Nanobody variants against ribosomal protein eL18

The target is eL18, a protein of the large ribosomal subunit, from an unclassified member of Candidatus Bathyarchaeota.

Target sequence: MSPRRIRSTNPELVRLIRLLKKKARENSAAIWRDLAERLSKPKRRRIAVNLSRLNRYTKGDDTVVVPGKVLGAGSIDHPVKVAAFAFSEQARLKIIKAKGKCITIPELIEMNPKGTNVKIIG

Starting nanobody: AVQLQASGGGFVQPGGSLRLSCAASGFTAGSYSAGWFRQAPGKEREFVSYITSSGDSTYYEDSVKGRFTISRDNSKNTVYLQMNSLRAEDTATYYCAALAVKQSNFYPYLYWGQGTQVTVSS

Structure prediction before any mutation:
Amino acid sequence: MSPRRIRSTNPELVRLIRLLKKKARENSAAIWRDLAERLSKPKRRRIAVNLSRLNRYTKGDDTVVVPGKVLGAGSIDHPVKVAAFAFSEQARLKIIKAKGKCITIPELIEMNPKGTNVKIIG
Amino acid sequence: AVQLQASGGGFVQPGGSLRLSCAASGFTAGSYSAGWFRQAPGKEREFVSYITSSGDSTYYEDSVKGRFTISRDNSKNTVYLQMNSLRAEDTATYYCAALAVKQSNFYPYLYWGQGTQVTVSS
């Protein structure tokens, strides 16, 4: 139905949402459909998560996905594998300094097709 | 195409110094943040240092802080790692890496150069 259509003119976002819906079907994995719905929201409702929030809600070696942008405000003091639609420059560097990893959402799907033990932050 | 060329490695006695260089092509100066990583035989690649795209901020792994200095010359599109007071434990292959400020969900966040060997031995 029309409510699931993307309003964004951002071709990267449109392509990602379509991939998520496809992979949710292929892998019987509701998490990717949930992410697609969150990313389909109007721009004013899209999520930005700073490092302090990531730090509070994760433990070392967690894998998390942010359906939006990760901002560099705050700090993170343990390794986390973070997938997101976007990262600020400071966020990427601070995550890497804490021995974590920044990956894309398509990369996360390849590594973990069913999304087992992946936390959604945001 | 993005290419990173690391150079400046060699053999040095403990307490000595080396200066590594990483020349970038395919990136506009100021369009990427850069870092140095190292990998000793049988170990995982580990973070050493990074510098933001403007050069305004630098970060160091604790074991090298005070001994290593990262810098960049955007007029030459080159990033440097000055390594002083070298120790046997610094022996590793050193890799430079670039993180494009403009990111894509369908291209890698990190680009790697070829490594340059640093050997610290009596």

The site on the target combines helical residues, including Glu12, Arg15, Leu16, Glu89, Arg92, Leu93 and Ile96, with strand and loop residues from Ala84 to Phe87 and from Cys102 to Thr104. The starting nanobody meets it mainly through CDR3, with additions from CDR1, CDR2 and the framework. Numbering is sequential along each chain and follows no antibody scheme.

Every structure and every change in binding described here is computed, not measured. All replacements are in the binder, and each variant is compared with the reference, meaning the best design so far, initially the starting nanobody.

Val101→Lys + Gln103→Gly + Phe106→Tyr, all in CDR3, is predicted to be strongly damaging. In the reference, Val101 only grazes target Glu89 and Arg92, Gln103 lies against target Ala86 and Phe87 and hydrogen-bonds to the latter's backbone, and Phe106 rests on target Arg15, Leu16 and Pro106. The variant cannot be placed reliably on the target, and the loss cannot be assigned to any one replacement.

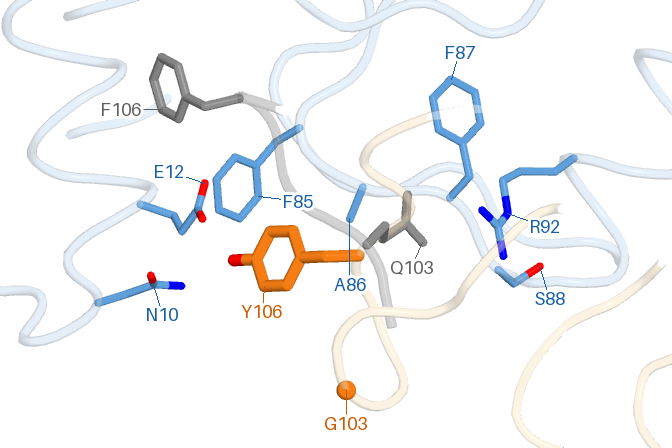
Phe106→Tyr and Gln103→Gly are laid onto the reference pose near target Glu12, Ala86, Phe87 and Arg92, with old side chains gray, new ones orange and target residues blue. In every panel, a dashed line is a polar contact in that particular model; a bond that most other predictions lack is treated as absent in the text.

Asn105→Pro, in CDR3, is far superior by the score and becomes the reference. Asparagine hydrogen-bonds through its backbone to target Glu12 and Thr104, and both touches target Phe85 and bonds to its backbone. Proline gives up these bonds and sits against Glu12 and Phe85. Among other adjustments, binder Tyr50 gains a hydrogen bond to target Glu89 and binder Phe106 reaches Glu12. The proline ring restricts the backbone, which may hold the loop in a shape that fits the site.

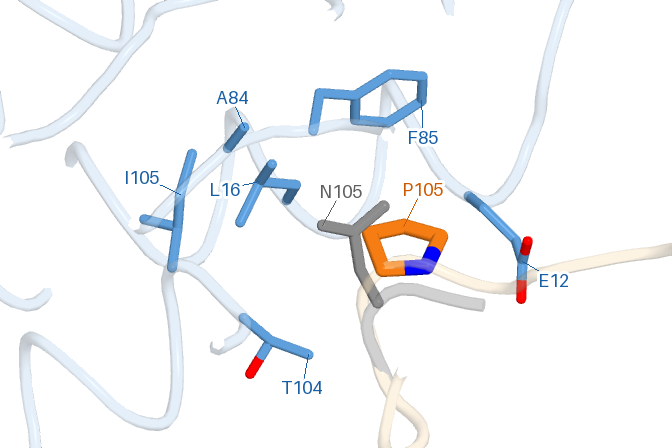
Asn105→Pro is shown with target Glu12, Leu16, Phe85 and Thr104.

Pro105→Tyr is far inferior by the score, so proline stays. With no dependable model of the complex, it is unknown what replaces the packing on target Glu12 and Phe85. Tyrosine frees the backbone and adds a large ring, and either change could upset the fit.

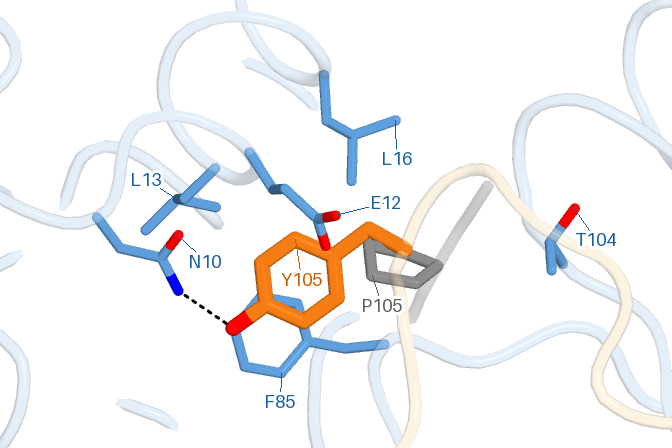
Pro105→Tyr appears beside target Glu12, Leu13, Leu16 and Phe85.

For Ser104→Lys, in CDR3, the prediction is severe damage. Serine hydrogen-bonds to target Glu12, whereas lysine merely brushes target Glu12 and Thr104 and forms no salt bridge. Binder Tyr109 also loses its backbone bond to target Arg92, and binder Leu110 leaves target Ile96. A short hydroxyl seems to meet this carboxylate better than a long, flexible side chain of opposite charge.

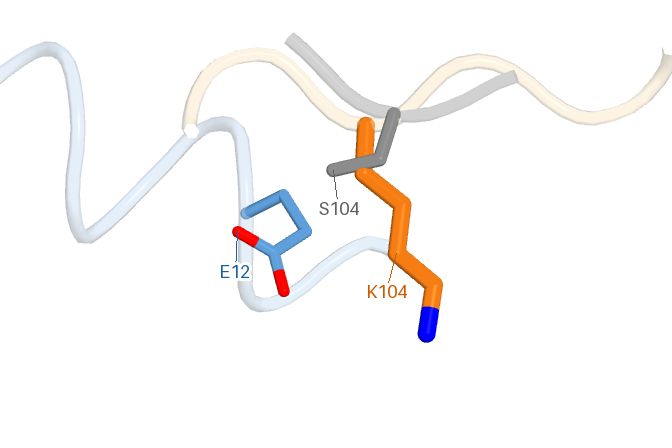
Ser104→Lys is drawn next to target Glu12.

Phe106→Tyr, now alone, is much inferior to the reference by the score. The ring stays on target Arg15, Leu16 and Pro106 and the residue gains a hydrogen bond to the Leu16 backbone, but contact with target Glu12 disappears. Fitting a hydroxyl into this largely nonpolar spot may cost more than the new bond returns.

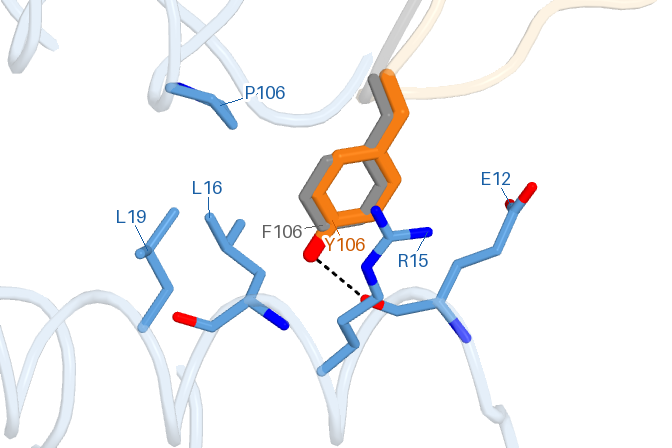
Phe106→Tyr sits among target Glu12, Arg15, Leu16, Leu19 and Pro106.

Ala100→Asp, in CDR3, is predicted to be highly damaging. Both residues bond to target Arg92 through the backbone, and the new carboxylate makes no salt bridge. Target Glu89 loses its contacts with binder Tyr50 and gains a hydrogen bond from binder Ser53. An unpaired charge may be disturbing the loop and its neighbors.

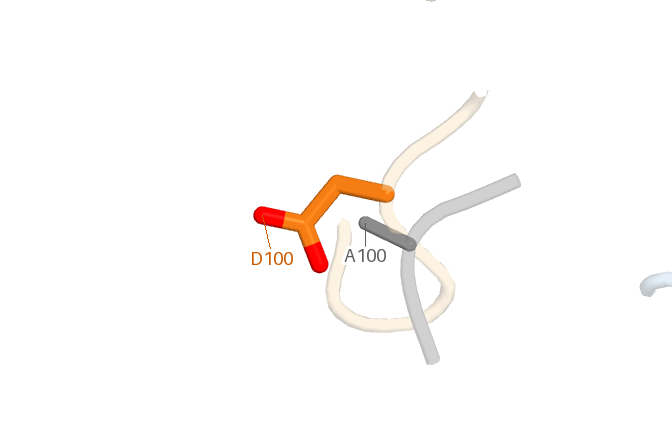
Ala100→Asp is shown with no target residue near enough to draw.

Ser104→Pro also falls far below the reference by the score. It removes the serine that hydrogen-bonds to target Glu12, and no trustworthy pose emerges. As with lysine, losing that bond is a plausible cause, although proline could also force an unsuitable turn here.

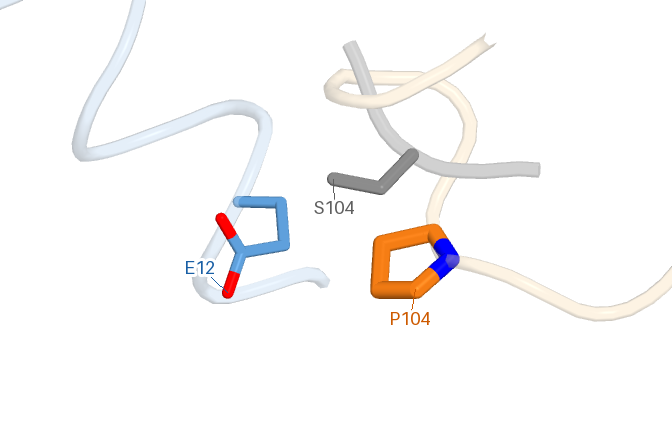
Ser104→Pro is pictured with target Glu12.

Gln103→Gly on its own is predicted to do heavy damage. Glutamine touches target Ala86 and bonds to the backbone of target Phe87, while glycine keeps no lasting contact. Hydrogen bonds from binder Tyr50 to target Glu89 and from binder Tyr109 to target Ala84 go as well. Glycine probably both leaves a gap and loosens the loop.

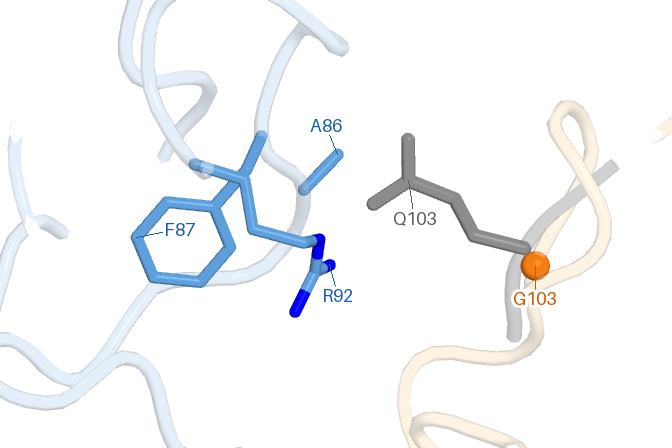
Gln103→Gly is shown near target Ala86, Phe87 and Arg92.

Gln103→Glu is inferior by the score, though less so than glycine. Glutamate keeps the contact with target Ala86 and gains a salt bridge to target Lys69, but the bond to the target Phe87 backbone is lost. Binder Tyr109 also gives up its bond to target Arg92 and its packing on target Cys102. The new charge pair apparently does not make up for the poorer fit around it.

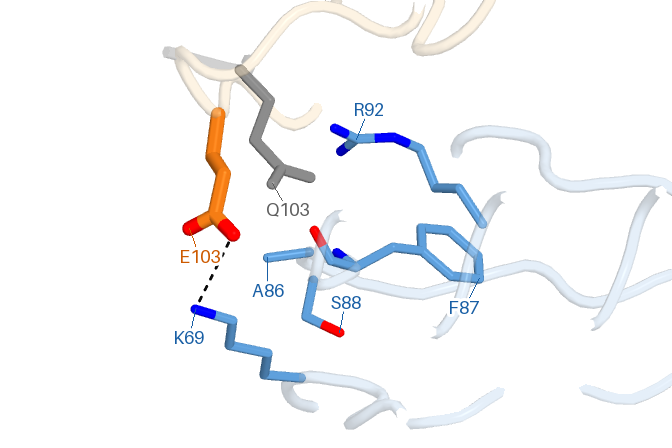
Gln103→Glu appears with target Lys69, Ala86, Phe87 and Arg92.

Gln103→Met is strongly damaging in the prediction, and glutamine remains. Methionine lies against target Ala86 and Phe87 without the hydrogen bond. Further away, binder Phe37 loses target Ile96, and binder Phe47 moves from target Leu93 and Lys97 to Ile96. A flexible nonpolar chain may position the loop less precisely, with effects that reach the framework.

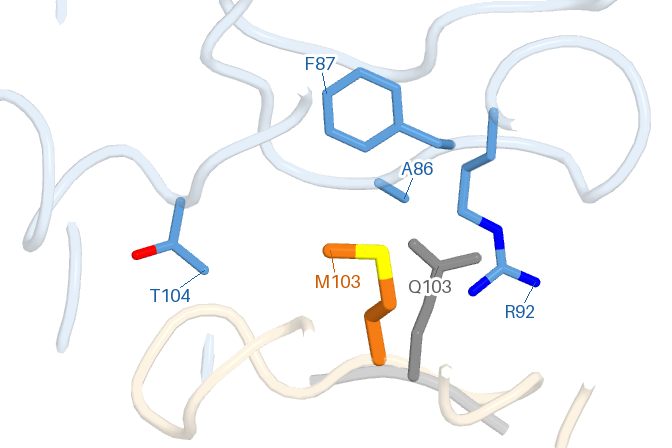
Gln103→Met is drawn with target Ala86, Phe87, Arg92 and Thr104.

Ala100→Pro is predicted to be advantageous and is carried forward. The backbone hydrogen bond to target Arg92 is present before and after, so the contacts do not explain the gain. Proline may steady the conformation that makes this bond, without the charge that aspartate brings.

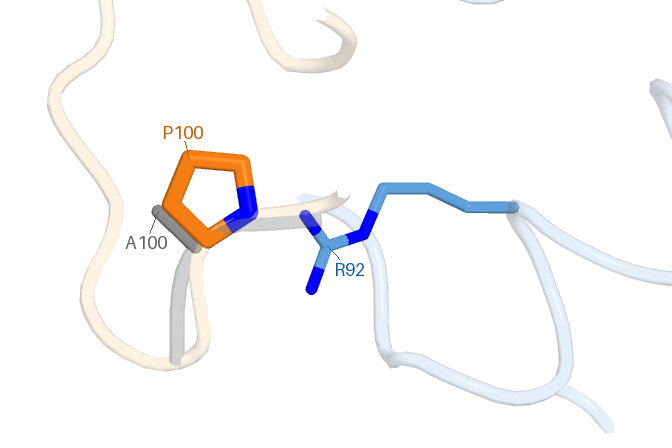
Ala100→Pro is shown beside target Arg92.

Tyr50→Asn, in CDR2, is far inferior by the score. Tyrosine spans target Glu89 and Leu93 and hydrogen-bonds to the glutamate. The shorter asparagine reaches only Leu93, touching it and bonding to its backbone. The nanobody shifts, breaking the bonds from binder Pro100 to target Arg92 and from binder Ser104 to target Glu12. This suggests that the tyrosine helps set the orientation of the whole binder.

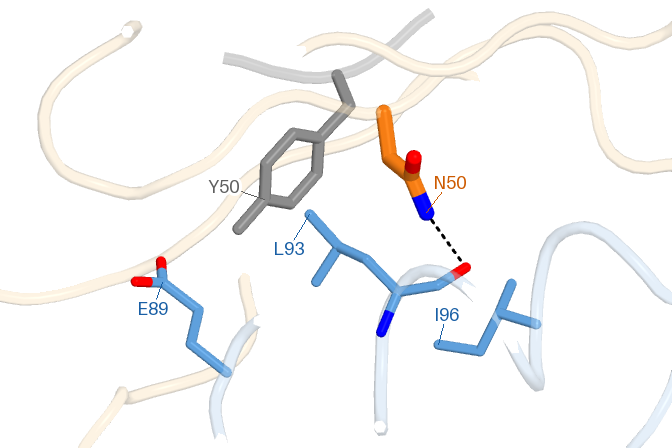
Tyr50→Asn faces target Glu89, Leu93 and Ile96.

Ser33→Gly, in CDR1, is superior by the score and joins the reference. Serine hydrogen-bonds to target Glu89, which glycine hardly reaches, so the contacts alone offer no reason for the improvement. Removing the side chain possibly relieves crowding or allows a more comfortable backbone shape.

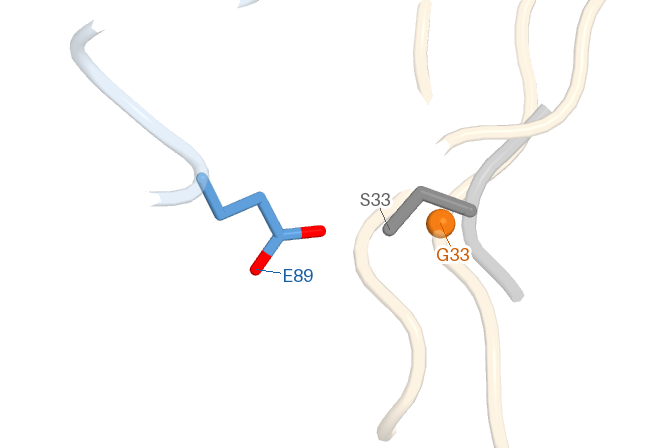
Ser33→Gly is pictured next to target Glu89.

Gln103→Pro + Tyr109→Phe + Leu110→Ile, all in CDR3, is predicted to be advantageous, and the three are kept. Pro103 retains the contact that glutamine by now makes with target Arg92 but drops the bond to target Phe87, so that bond is dispensable in this combination. Phe109 loses tyrosine's hydrogen bonds to the backbone of target Ala84 and Phe85. It still nestles among target Ala86, Phe87, Cys102, Ile103 and Thr104, and it now leans on Arg92 as well as bonding to it through the backbone. Ile110 keeps target Ile96 and adds Cys102. A stiffer loop and closer nonpolar packing may outweigh the lost bonds, but no single replacement can be credited.

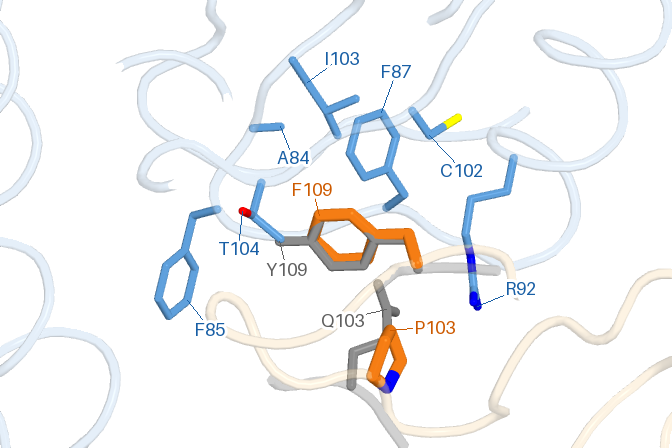
Tyr109→Phe and Gln103→Pro are shown with target Ala84, Phe85, Phe87, Arg92 and Cys102.

With Leu99→Gln + Phe106→Ser + Tyr107→Arg, again in CDR3, the design is far inferior by the score. Leu99 lies on target Arg92 and Leu93, whereas glutamine exchanges Leu93 for target Glu89 and bonds to its backbone. Ser106 hydrogen-bonds to target Glu12 but abandons the ring's contacts with target Arg15, Leu16 and Pro106. Binder position 107 only skims target Thr104 either way. Trading nonpolar packing for polar bonds is the likely cost, though the three effects cannot be separated.

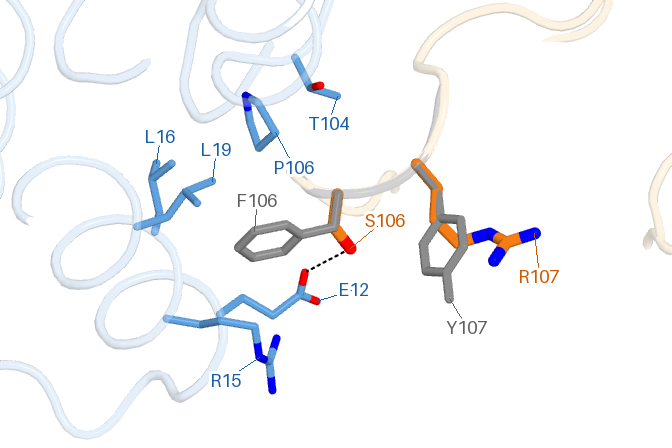
Phe106→Ser and Tyr107→Arg appear near target Glu12, Arg15, Leu16, Thr104 and Pro106.

Gly33→Asp + Tyr107→Leu + Phe109→Glu is predicted to be severely damaging and is not kept. Where glycine makes almost no contact, Asp33 puts a negative charge close to target Glu89. Leu107, like tyrosine, scarcely meets target Thr104. Glu109 forms a salt bridge with target Arg92, but loses the backbone bond and retains packing only on target Phe87 and Cys102. Binder Tyr50 also lets go of Glu89. Charge repulsion and the missing aromatic ring could both contribute.

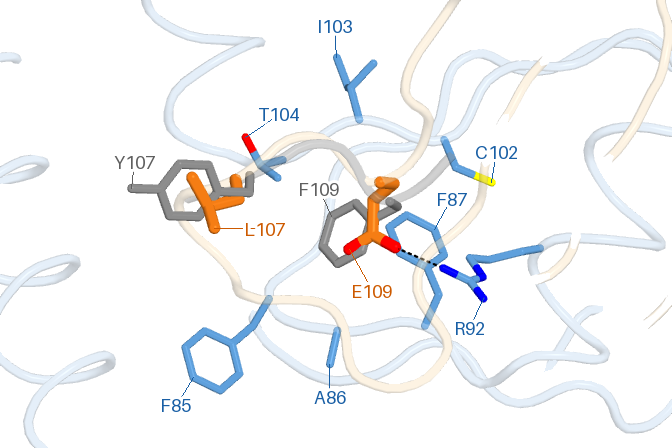
Phe109→Glu and Tyr107→Leu are drawn with target Phe87, Arg92, Cys102 and Thr104.

The best design overall carries Ser33→Gly + Ala100→Pro + Gln103→Pro + Asn105→Pro + Tyr109→Phe + Leu110→Ile. It is far superior to the start by the score, and its interface is predicted with confidence.

Final nanobody: AVQLQASGGGFVQPGGSLRLSCAASGFTAGSYGAGWFRQAPGKEREFVSYITSSGDSTYYEDSVKGRFTISRDNSKNTVYLQMNSLRAEDTATYYCAALPVKPSPFYPFIYWGQGTQVTVSS

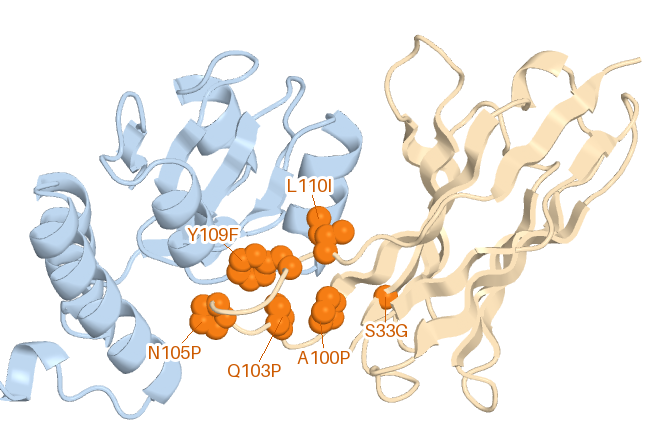
The whole final complex is shown with the target pale blue, the binder pale orange and the side chains that differ from the start as orange spheres.

Against this target, the predictions favor a proline-rich CDR3 that presents nonpolar side chains. Binder position 106 prefers phenylalanine against target Arg15, Leu16 and Pro106, where even an added hydroxyl is costly. Binder position 109 suits an aromatic ring among target Phe87, Arg92 and Cys102. Proline is favored individually at binder positions 105 and 100, and as part of a combination at 103. Binder Leu99, Ile110 and the framework residues Phe37, Phe47 and Trp112 cover the target helix from Arg92 to Lys97, though none is tested alone.

The predictions also favor keeping two polar anchors on the binder: the short hydroxyl of Ser104 for target Glu12, and Tyr50, which bonds to target Glu89 while resting on target Leu93. Glycine is preferred at binder position 33, where an acid would face Glu89. Replacements to avoid are lysine or proline at 104, tyrosine at 105 or 106, asparagine at 50, aspartate at 100, and glycine, methionine or glutamate at 103. In these models, a new hydrogen bond or salt bridge is a poor trade when it costs aromatic packing or disturbs the surrounding fit.